The target is the stalked cell differentiation-controlling protein from Gammaproteobacteria, possibly a single domain of it: MARILIVDDSPTEMSKMAKMLEKSGHEVLQATNGADGVALARQEKPDAVLMDIVMPGLNGFQATRQLMKDPETSAIPVIVVTTKDQETDRVWAKRQGAVDYITKPVDEVLLFQTLKKALATKPASPRQPDA

The starting design is an 83-residue minibinder: SKRSLRRIRKLIIYLRYFFKYYMPELAEEEYEPPEVTEEEYEEAVKEFSKEEIEKIIDRLADAEDYKSFIKAAIEIIEEYIEQ

Predicted complex (target, then binder):
């Protein structure tokens, strides 16, 4: 069981991904825009983030970069899940720090394979060591 | 050559779209959206290999403001002109 943050402004995509994850025993956190996603990741320290790119305001590339630049969230693996499927999108996502990239429509098998890989290769979500 | 000019025009299309879509936080108040459509961008991208795209992105990724981005973009364009 892991705590997974979904950042996506589409209610339909949010619902689909949340149901897939909950059926597998994961706890789901939801944010509907990039700024809220970054704030929630800082507050809740999820084990992984599923980040959409196309969102108004702070887009998913910008949100991923913010998470990766903050030491409190930089260890959290970010998987981009989006409709964008160009080579530049994939390269740019990796440069922002994403560990993987999934195109919509989301294939459930691929989602879980990707998530399992991301959760296994990160250091255990670092709890803040006691000062 | 005419082929070189086409590549330069495609590079400029790519860089304009890249700035708007991938690094919009660097825009200053006077910035206007480019007139580059997604279709024009997709055609421009085909002119460049994956390795070329990666090098271009590496050059642009460290830009911290509009001036840094434009400087990097001009340097890239100049290198392609000299080929």
């Amino acid at each position: 069981m892991a705590r997974i943050l979904i950042v996506d402004d589409s209610p339909t995509e949010m619902s689909k991904m949340a149901k897939m994850l909950e059926k597998s025993g994961h706890e789901v956190l939801q944010a509907t825009n990039g700024a809220d996603g970054v704030a929630l990741a800082r507050q809740e320290k999820p084990d992984a983030v599923l980040m959409d790119i196309v969102m108004p305001g702070l887009n998913g590339f910008q949100a991923t970069r913010q998470l990766m630049k903050d030491p409190e969230t930089s260890a959290i693996p970010v998987i981009v899940v989006t409709t964008k499927d160009q080579e530049t999108d994939r390269v740019w996502a990796k440069r922002q720090g994403a560990v993987d990239y999934i195109t919509k429509p989301v294939d459930e098998v691929l989602l879980f394979q990707t998530l399992k890989k991301a959760l296994a290769t990160k250091p255990a979500s670092p709890r803040q060591p006691d000062a | 050559s005419k082929r070189s000019l086409r590549r330069i025009r495609k590079l400029i299309i790519y860089l304009r779209y890249f700035f708007k879509y991938y690094m919009p936080e660097l825009a200053e108040e006077e910035y206007e959206p480019p007139e580059v459509t997604e279709e024009e961008y997709e055609e421009a991208v085909k002119e460049f290999s994956k390795e070329e795209i990666e090098k271009i992105i590496d050059r642009l990724a460290d830009a911290e403001d509009y001036k840094s981005f434009i400087k990097a973009a001009i340097e890239i364009i100049e290198e392609y002109i000299e080929q």

The site centres on the target's helical residues E87, T88, D89, V91, W92 and R95, flanked by F61 and Q62 and by loop residues N59, K84 and Q86. The binder's first helix sets Y14, F18 and Y22 against it, with M23 and E25 following in a loop. The second helix supplies E38, Y41 and E42, and the third K50, E54, I57, D58 and A61. Every structure and outcome here is computed, and nothing has been measured. Mutations always refer to the binder.

## Candidate 1: Y22E+P24A

For predicted binding, is Y22E+P24A an upgrade or a downgrade on the starting design? A downgrade. Binder Y22 lies against the target's F61, T88, D89 and W92 and hydrogen-bonds to D89, while P24 only grazes N59 and Q62. The mutant has no reliable docking position. Losing the ring is a plausible cause, but the paired mutations cannot be separated here.

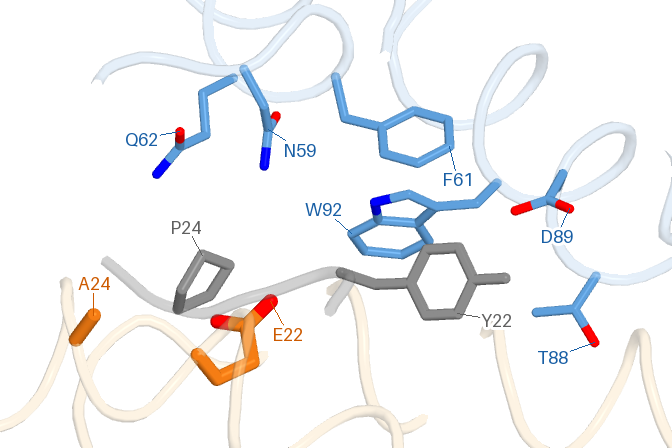
Y22E+P24A overlaid on the earlier pose near target F61, T88, D89 and W92, with old side chains gray, new ones orange and target residues blue. Dashes in these pictures mark polar contacts in a single prediction; the description keeps to bonds found in a majority of the models.

## Candidate 2: E25L

Can E25L out-bind the starting design in the prediction? No, it falls short. The binder's loop glutamate hydrogen-bonds to target Q62 and forms a salt bridge with R65. Leucine can do neither, which may be why the complex is no longer modelled with confidence.

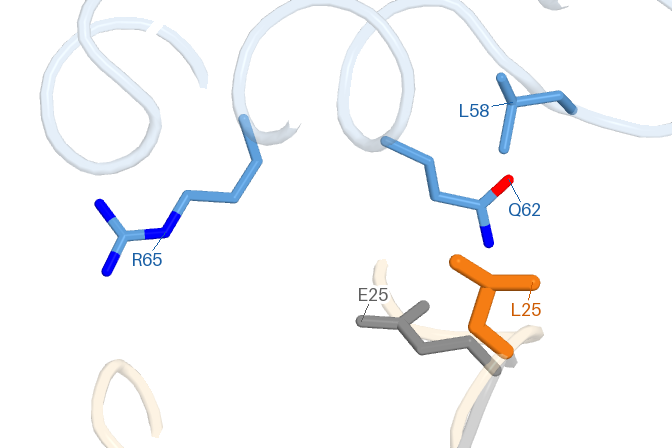
E25L beside target L58, Q62 and R65.

## Candidate 3: Y22E

Does Y22E alone leave the target bound more firmly in the model? No, less firmly. Even with binder P24 intact, no dependable pose emerges. Glutamate probably fails to cover the target's F61 and W92, and it would bring a negative charge toward D89, where tyrosine offers a hydrogen bond.

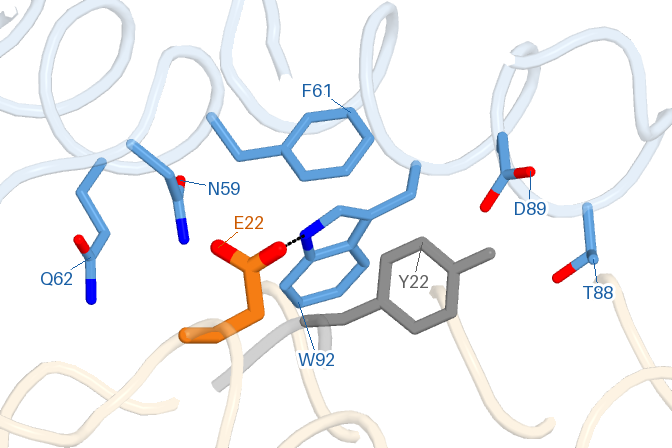
Y22E near target F61, T88, D89 and W92.

## Candidate 4: Y21F

Is Y21F a predicted upgrade or downgrade? Neither; a sideways move. On the binder's first helix, Y21 brushes target N59 and F61. Phenylalanine, lacking the hydroxyl, settles against the target's I53, V54 and K84, and its backbone hydrogen-bonds to N59. These new contacts bring no clear gain, so the starting design stays.

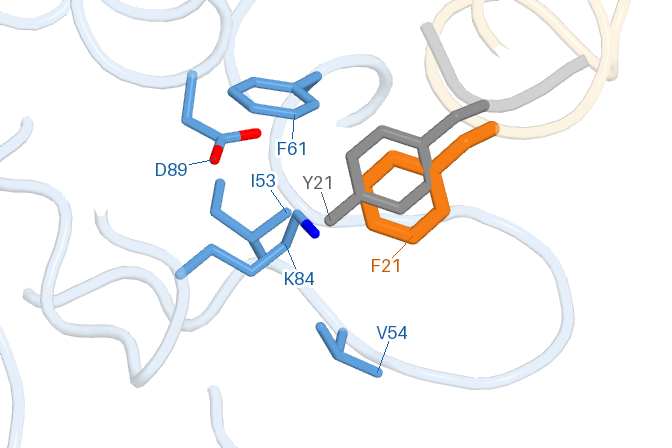
Y21F among target I53, V54, F61, K84 and D89.

## Candidate 5: V45E

Can V45E out-bind the starting design, as modelled? Yes, it can. Valine, on the binder's second helix, makes no lasting contact with the target. The longer glutamate rests against target Q86 and hydrogen-bonds to Q86 and to both the side chain and backbone of T88. Binder I53 also gains contact with target E87. A carboxylate reaching these hydrogen-bond donors likely explains the gain, and V45E is carried forward in the best design so far.

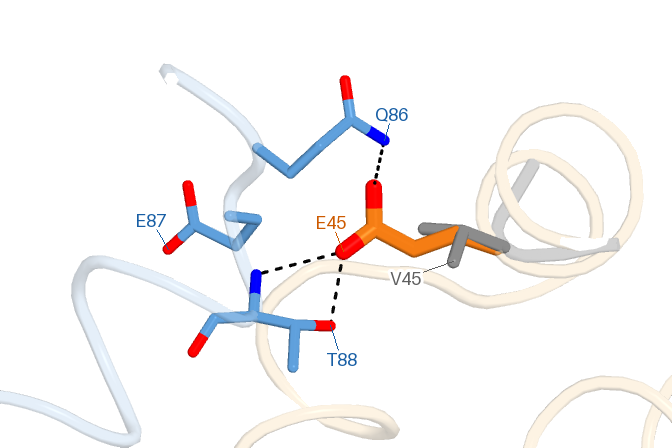
V45E beside target Q86, E87 and T88.

## Candidate 6: P24T

Is P24T expected to hold the target more firmly than the best design so far? No, much less firmly. Binder P24 only skims target Q62, and threonine makes no persistent contact. Elsewhere, the salt bridge from binder E38 to target K84 disappears. Proline restricts the backbone, so it may matter by shaping the loop and positioning the neighbouring helices.

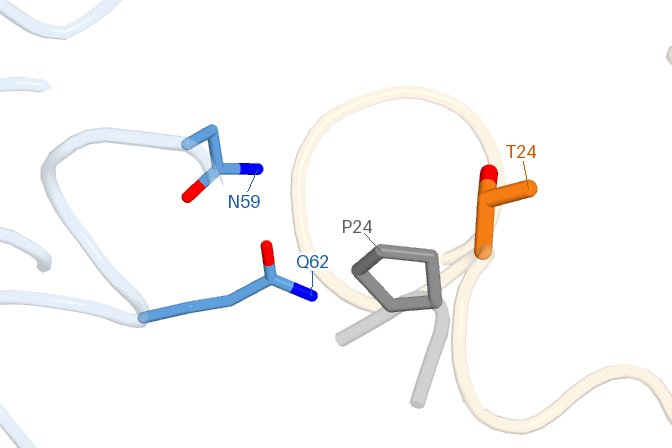
P24T near target N59 and Q62.

## Candidate 7: F18Y

For computed binding, is F18Y an upgrade or a downgrade? A large downgrade. Binder F18 presses against target T88 and W92, and with tyrosine the model cannot place the binder confidently. The only addition is a hydroxyl, which suggests that this spot lacks either room or a partner for a polar tip.

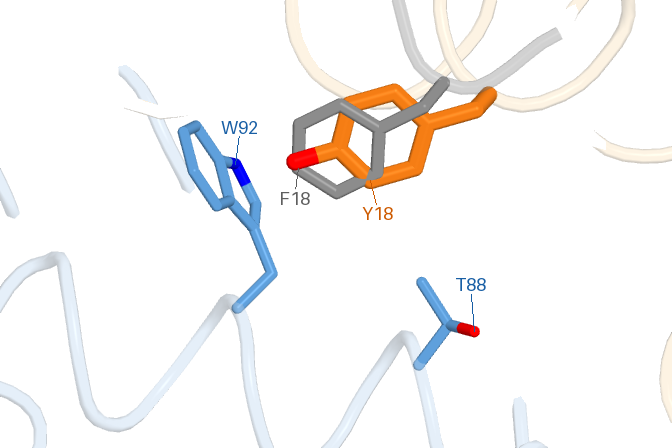
F18Y with target T88 and W92.

## Candidate 8: E25L+E42R

Can E25L+E42R beat the best design so far on predicted binding? No, it falls short. Binder E25 now only grazes target Q62, and leucine makes fuller contact there. On the second helix, E42 rests on target Q86; arginine keeps that contact, hydrogen-bonds to it and adds a salt bridge with D85. Binder Y41 also meets Q86. These gains do not explain the decline. E25L is a suspect, having lost ground alone, but E42R is never tested separately.

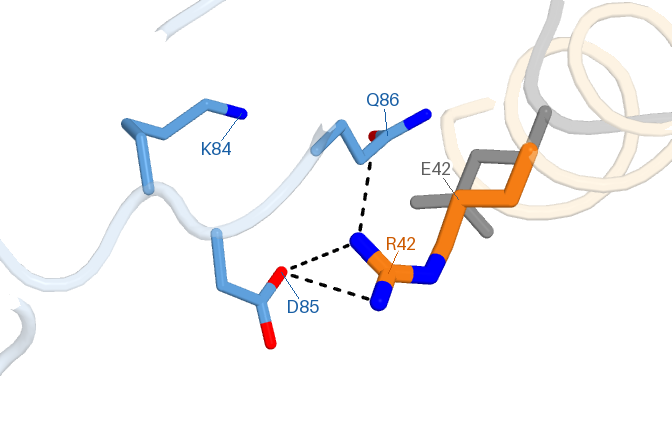
E42R beside target K84, D85 and Q86.

## Candidate 9: Y41I

Does Y41I give a firmer modelled hold on the target? No, a far weaker one. Y41, on the binder's second helix, hydrogen-bonds to target T88. Isoleucine removes that bond and puts a branched side chain close to the helix backbone. No trustworthy pose remains, so the contacts cannot show which change matters.

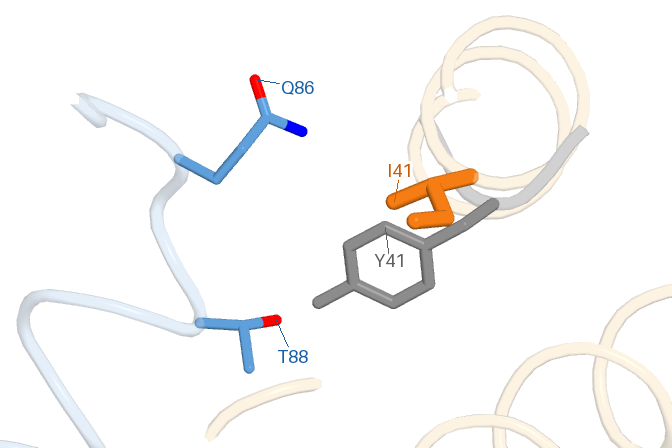
Y41I overlaid on the earlier pose, with target Q86 and T88.

## Candidate 10: Y41N+E42L

Is Y41N+E42L an upgrade or a downgrade in the prediction? Neither; it comes out about level. Asparagine gives up the tyrosine's hydrogen bond to target T88 and only brushes Q86, while leucine leans on Q86 as glutamate did. That hydrogen bond may be dispensable, though one mutation could be offsetting the other.

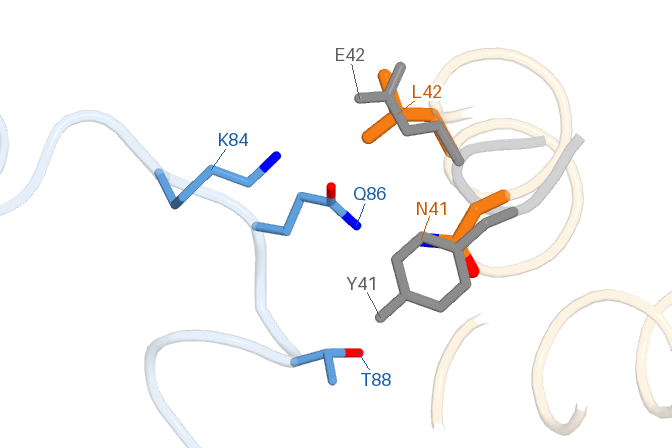
Y41N+E42L near target K84, Q86 and T88.

## Candidate 11: Y41S

Can Y41S out-bind the best design so far in the model? No, it ties. Serine makes no sustained target contact, and binder Y22 stops packing against target D89. The tie indicates that the bond from Y41 to T88 adds little overall. Isoleucine's problem is therefore more likely its shape or some other property than the missing hydroxyl.

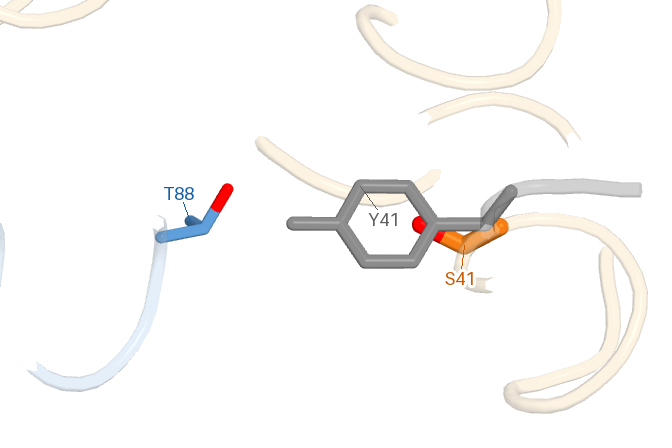
Y41S near target T88.

## Candidate 12: Y21F+E42K

Is the target predicted to be bound more firmly with Y21F+E42K? Yes, more firmly. Binder Y21 just reaches target N59, whereas phenylalanine lies against F61 and K84, plausibly gaining nonpolar contact. Lysine at binder position 42 rests on target Q86, like the glutamate before it, and its charge may suit the acidic D85 and E87 nearby. Y21F alone tied, but that was before V45E, so neither mutation can take sole credit. Both join V45E in the best design so far.

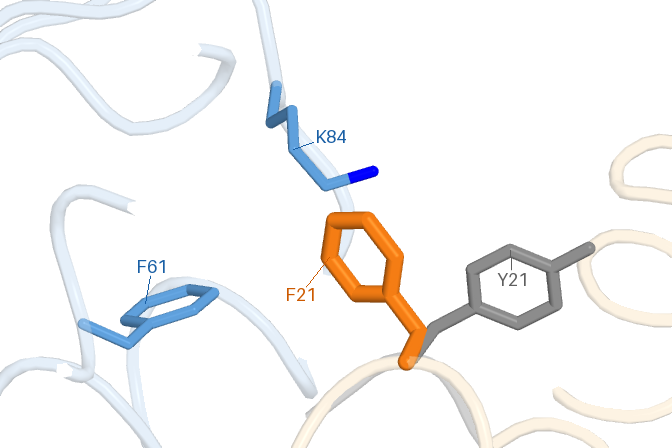
Y21F with target F61 and K84.

## Candidate 13: E25R

For expected binding, is E25R an upgrade or a downgrade? A downgrade. Binder E25 makes only glancing contact with target Q62, but arginine brings a positive charge close to the target's R65. Binder I53 gains contact with target T88 without rescuing the result. Since leucine also fares worse here, an acidic side chain seems to suit the surroundings of R65, even without a steady salt bridge.

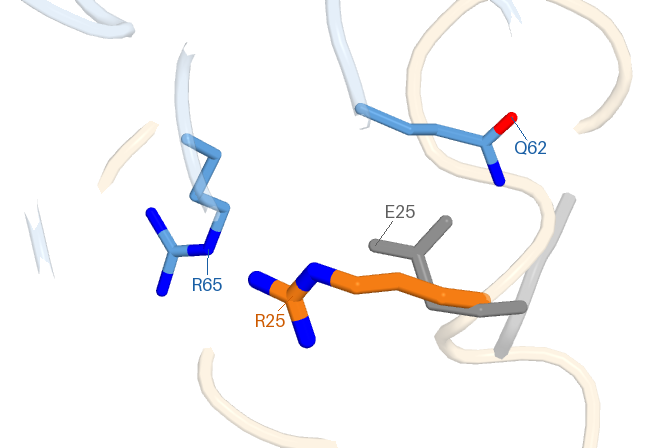
E25R beside target Q62 and R65.

## Candidate 14: Y22E+P24T

Can Y22E+P24T out-bind the best design so far, as computed? No, it falls far short. It removes both the binder ring that spans target F61, T88, D89 and W92 and the loop proline beside Q62, leaving no credible pose. Each mutation has already been harmful alone, so both may contribute.

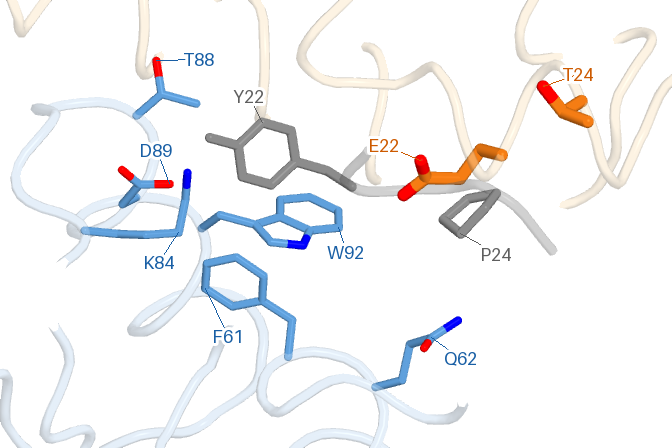
Y22E+P24T overlaid on the earlier pose, near target F61, Q62, T88, D89 and W92.

## Candidate 15: E45K

Does E45K tighten the predicted grip on the target? No, it loosens it greatly. Binder E45 hydrogen-bonds to target Q86 and T88, including the T88 backbone. Lysine cannot accept hydrogen bonds as a carboxylate does, and the docking becomes uncertain. Length and polarity alone appear insufficient here.

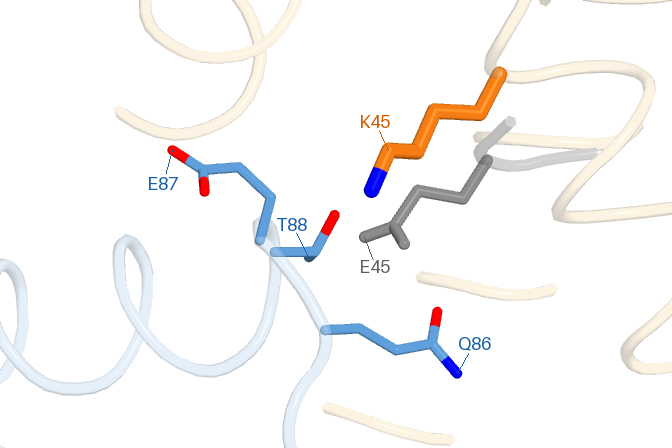
E45K near target Q86, E87 and T88.

## Candidate 16: R9L+Y14F

Is R9L+Y14F a modelled upgrade or downgrade? A steep downgrade. Neither arginine nor leucine at binder position 9 keeps contact with the target. Further along the first helix, Y14 both packs against and hydrogen-bonds to target T88, whereas phenylalanine hardly reaches it. The lost hydroxyl is the visible suspect, but an effect of R9L on the binder itself cannot be excluded.

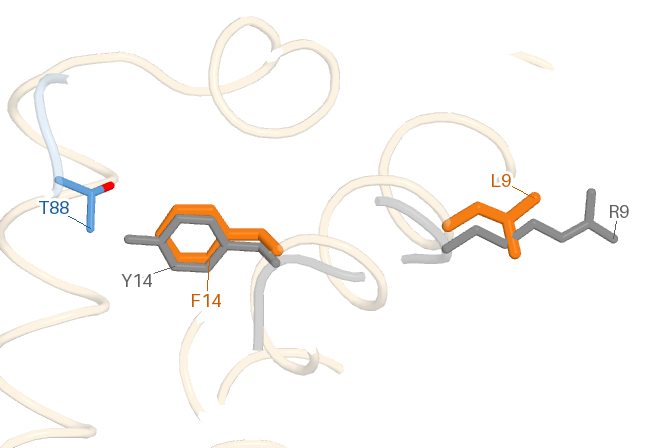
R9L+Y14F with target T88.

## Candidate 17: Y22I+I57Y

Is Y22I+I57Y predicted to out-bind the best design so far? No, it falls well short. I57, on the binder's third helix, fits against target T88, V91 and W92, and tyrosine may crowd that space. Isoleucine at binder position 22 loses both the ring and the hydrogen bond to target D89. With no convincing pose and neither mutation tested alone, the blame cannot be divided.

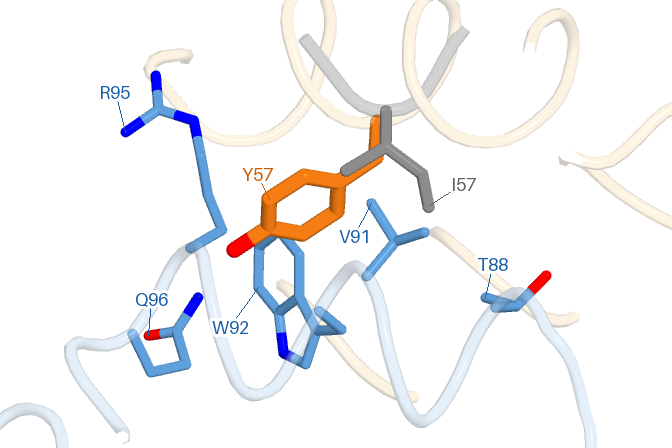
I57Y overlaid on the earlier pose, with target T88, V91, W92, R95 and Q96.

## Candidate 18: E45Y

Does E45Y leave the target more firmly bound in the prediction? No, far less firmly. Tyrosine trades glutamate's bonds to target Q86 and T88 for packing against E87 and a hydrogen bond to its backbone. Binder K50 gains a salt bridge with E87, but the binder's Y14, K42 and I53 lose their packing on target T88, Q86 and E87, respectively. Alongside valine and lysine, this suggests that position 45 needs a carboxylate aimed at Q86 and T88.

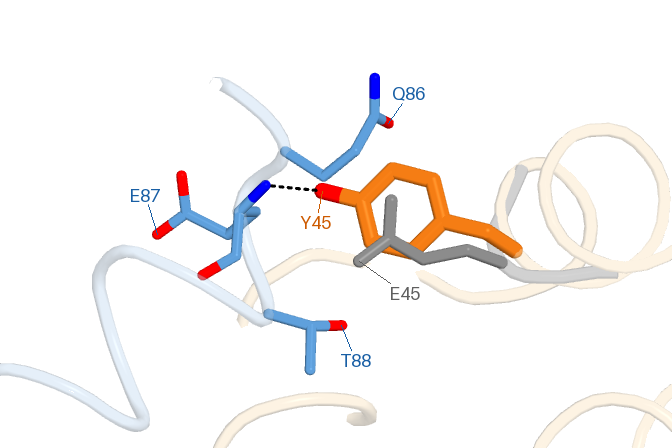
E45Y beside target Q86, E87 and T88.

## Candidate 19: Y41F

For predicted binding, is Y41F an upgrade or a downgrade? An upgrade. Binder Y41 now packs against target T88 as well as hydrogen-bonding to it. Phenylalanine drops the bond but lies against both Q86 and T88. This fits the ties with serine and asparagine: the bond seems expendable, and a flat ring without a hydroxyl may fit better. Isoleucine's result suggests that being nonpolar is not enough. Y41F is kept.

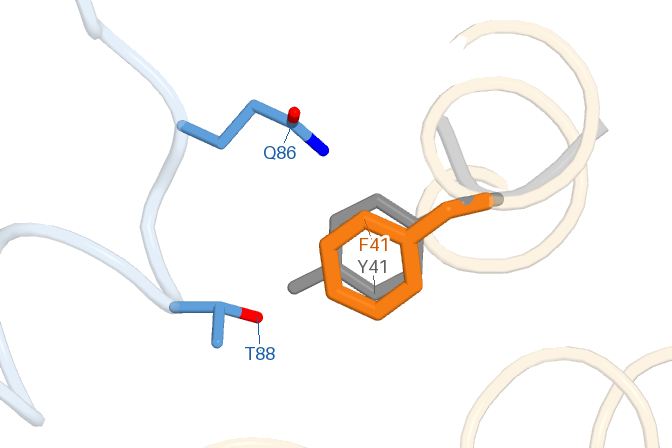
Y41F with target Q86 and T88.

## What the target wants

The best design overall carries Y21F+Y41F+E42K+V45E. It is predicted to bind far better than the starting design, with a confidently modelled interface.

Its sequence is: SKRSLRRIRKLIIYLRYFFKFYMPELAEEEYEPPEVTEEEFKEAEKEFSKEEIEKIIDRLADAEDYKSFIKAAIEIIEEYIEQ

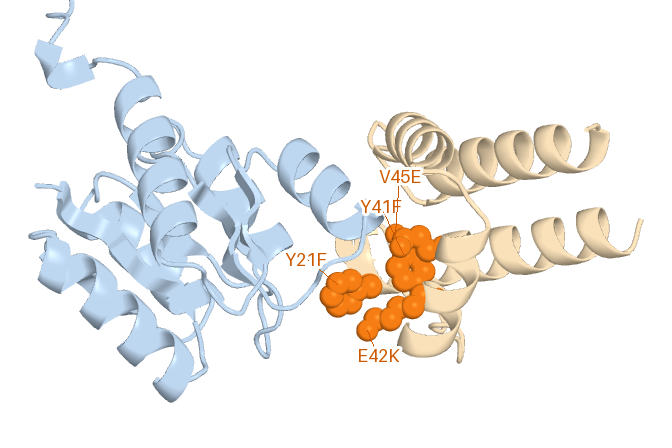
The whole final complex, with the target pale blue, the binder pale orange and side chains that differ from the start as orange spheres.

The predictions favor aromatic and aliphatic cover over the target's T88 and W92, supplied by binder F18, Y22 and I57, with M23 and A61 also against W92. Binder Y22 adds a hydrogen bond to target D89, and Y14 one to T88. The target's Q86 and T88 favor glutamate at binder position 45 and phenylalanine at 41. Binder F21, against target F61 and K84, and K42, against Q86, are supported as a pair. Salt bridges from binder E38 to target K84, and from binder D58 and D62 to target R95, edge the site, though these positions are never mutated.

The predictions argue against replacing binder P24 with threonine, making E25 nonpolar or positive, and putting glutamate at 22, isoleucine at 41, or lysine or tyrosine at 45. Y14F, Y22I and I57Y are suspect, but appear only in combinations. Hydroxyls need judging position by position: the modelled binding suffers greatly when one is added at 18 and improves when one is removed at 41.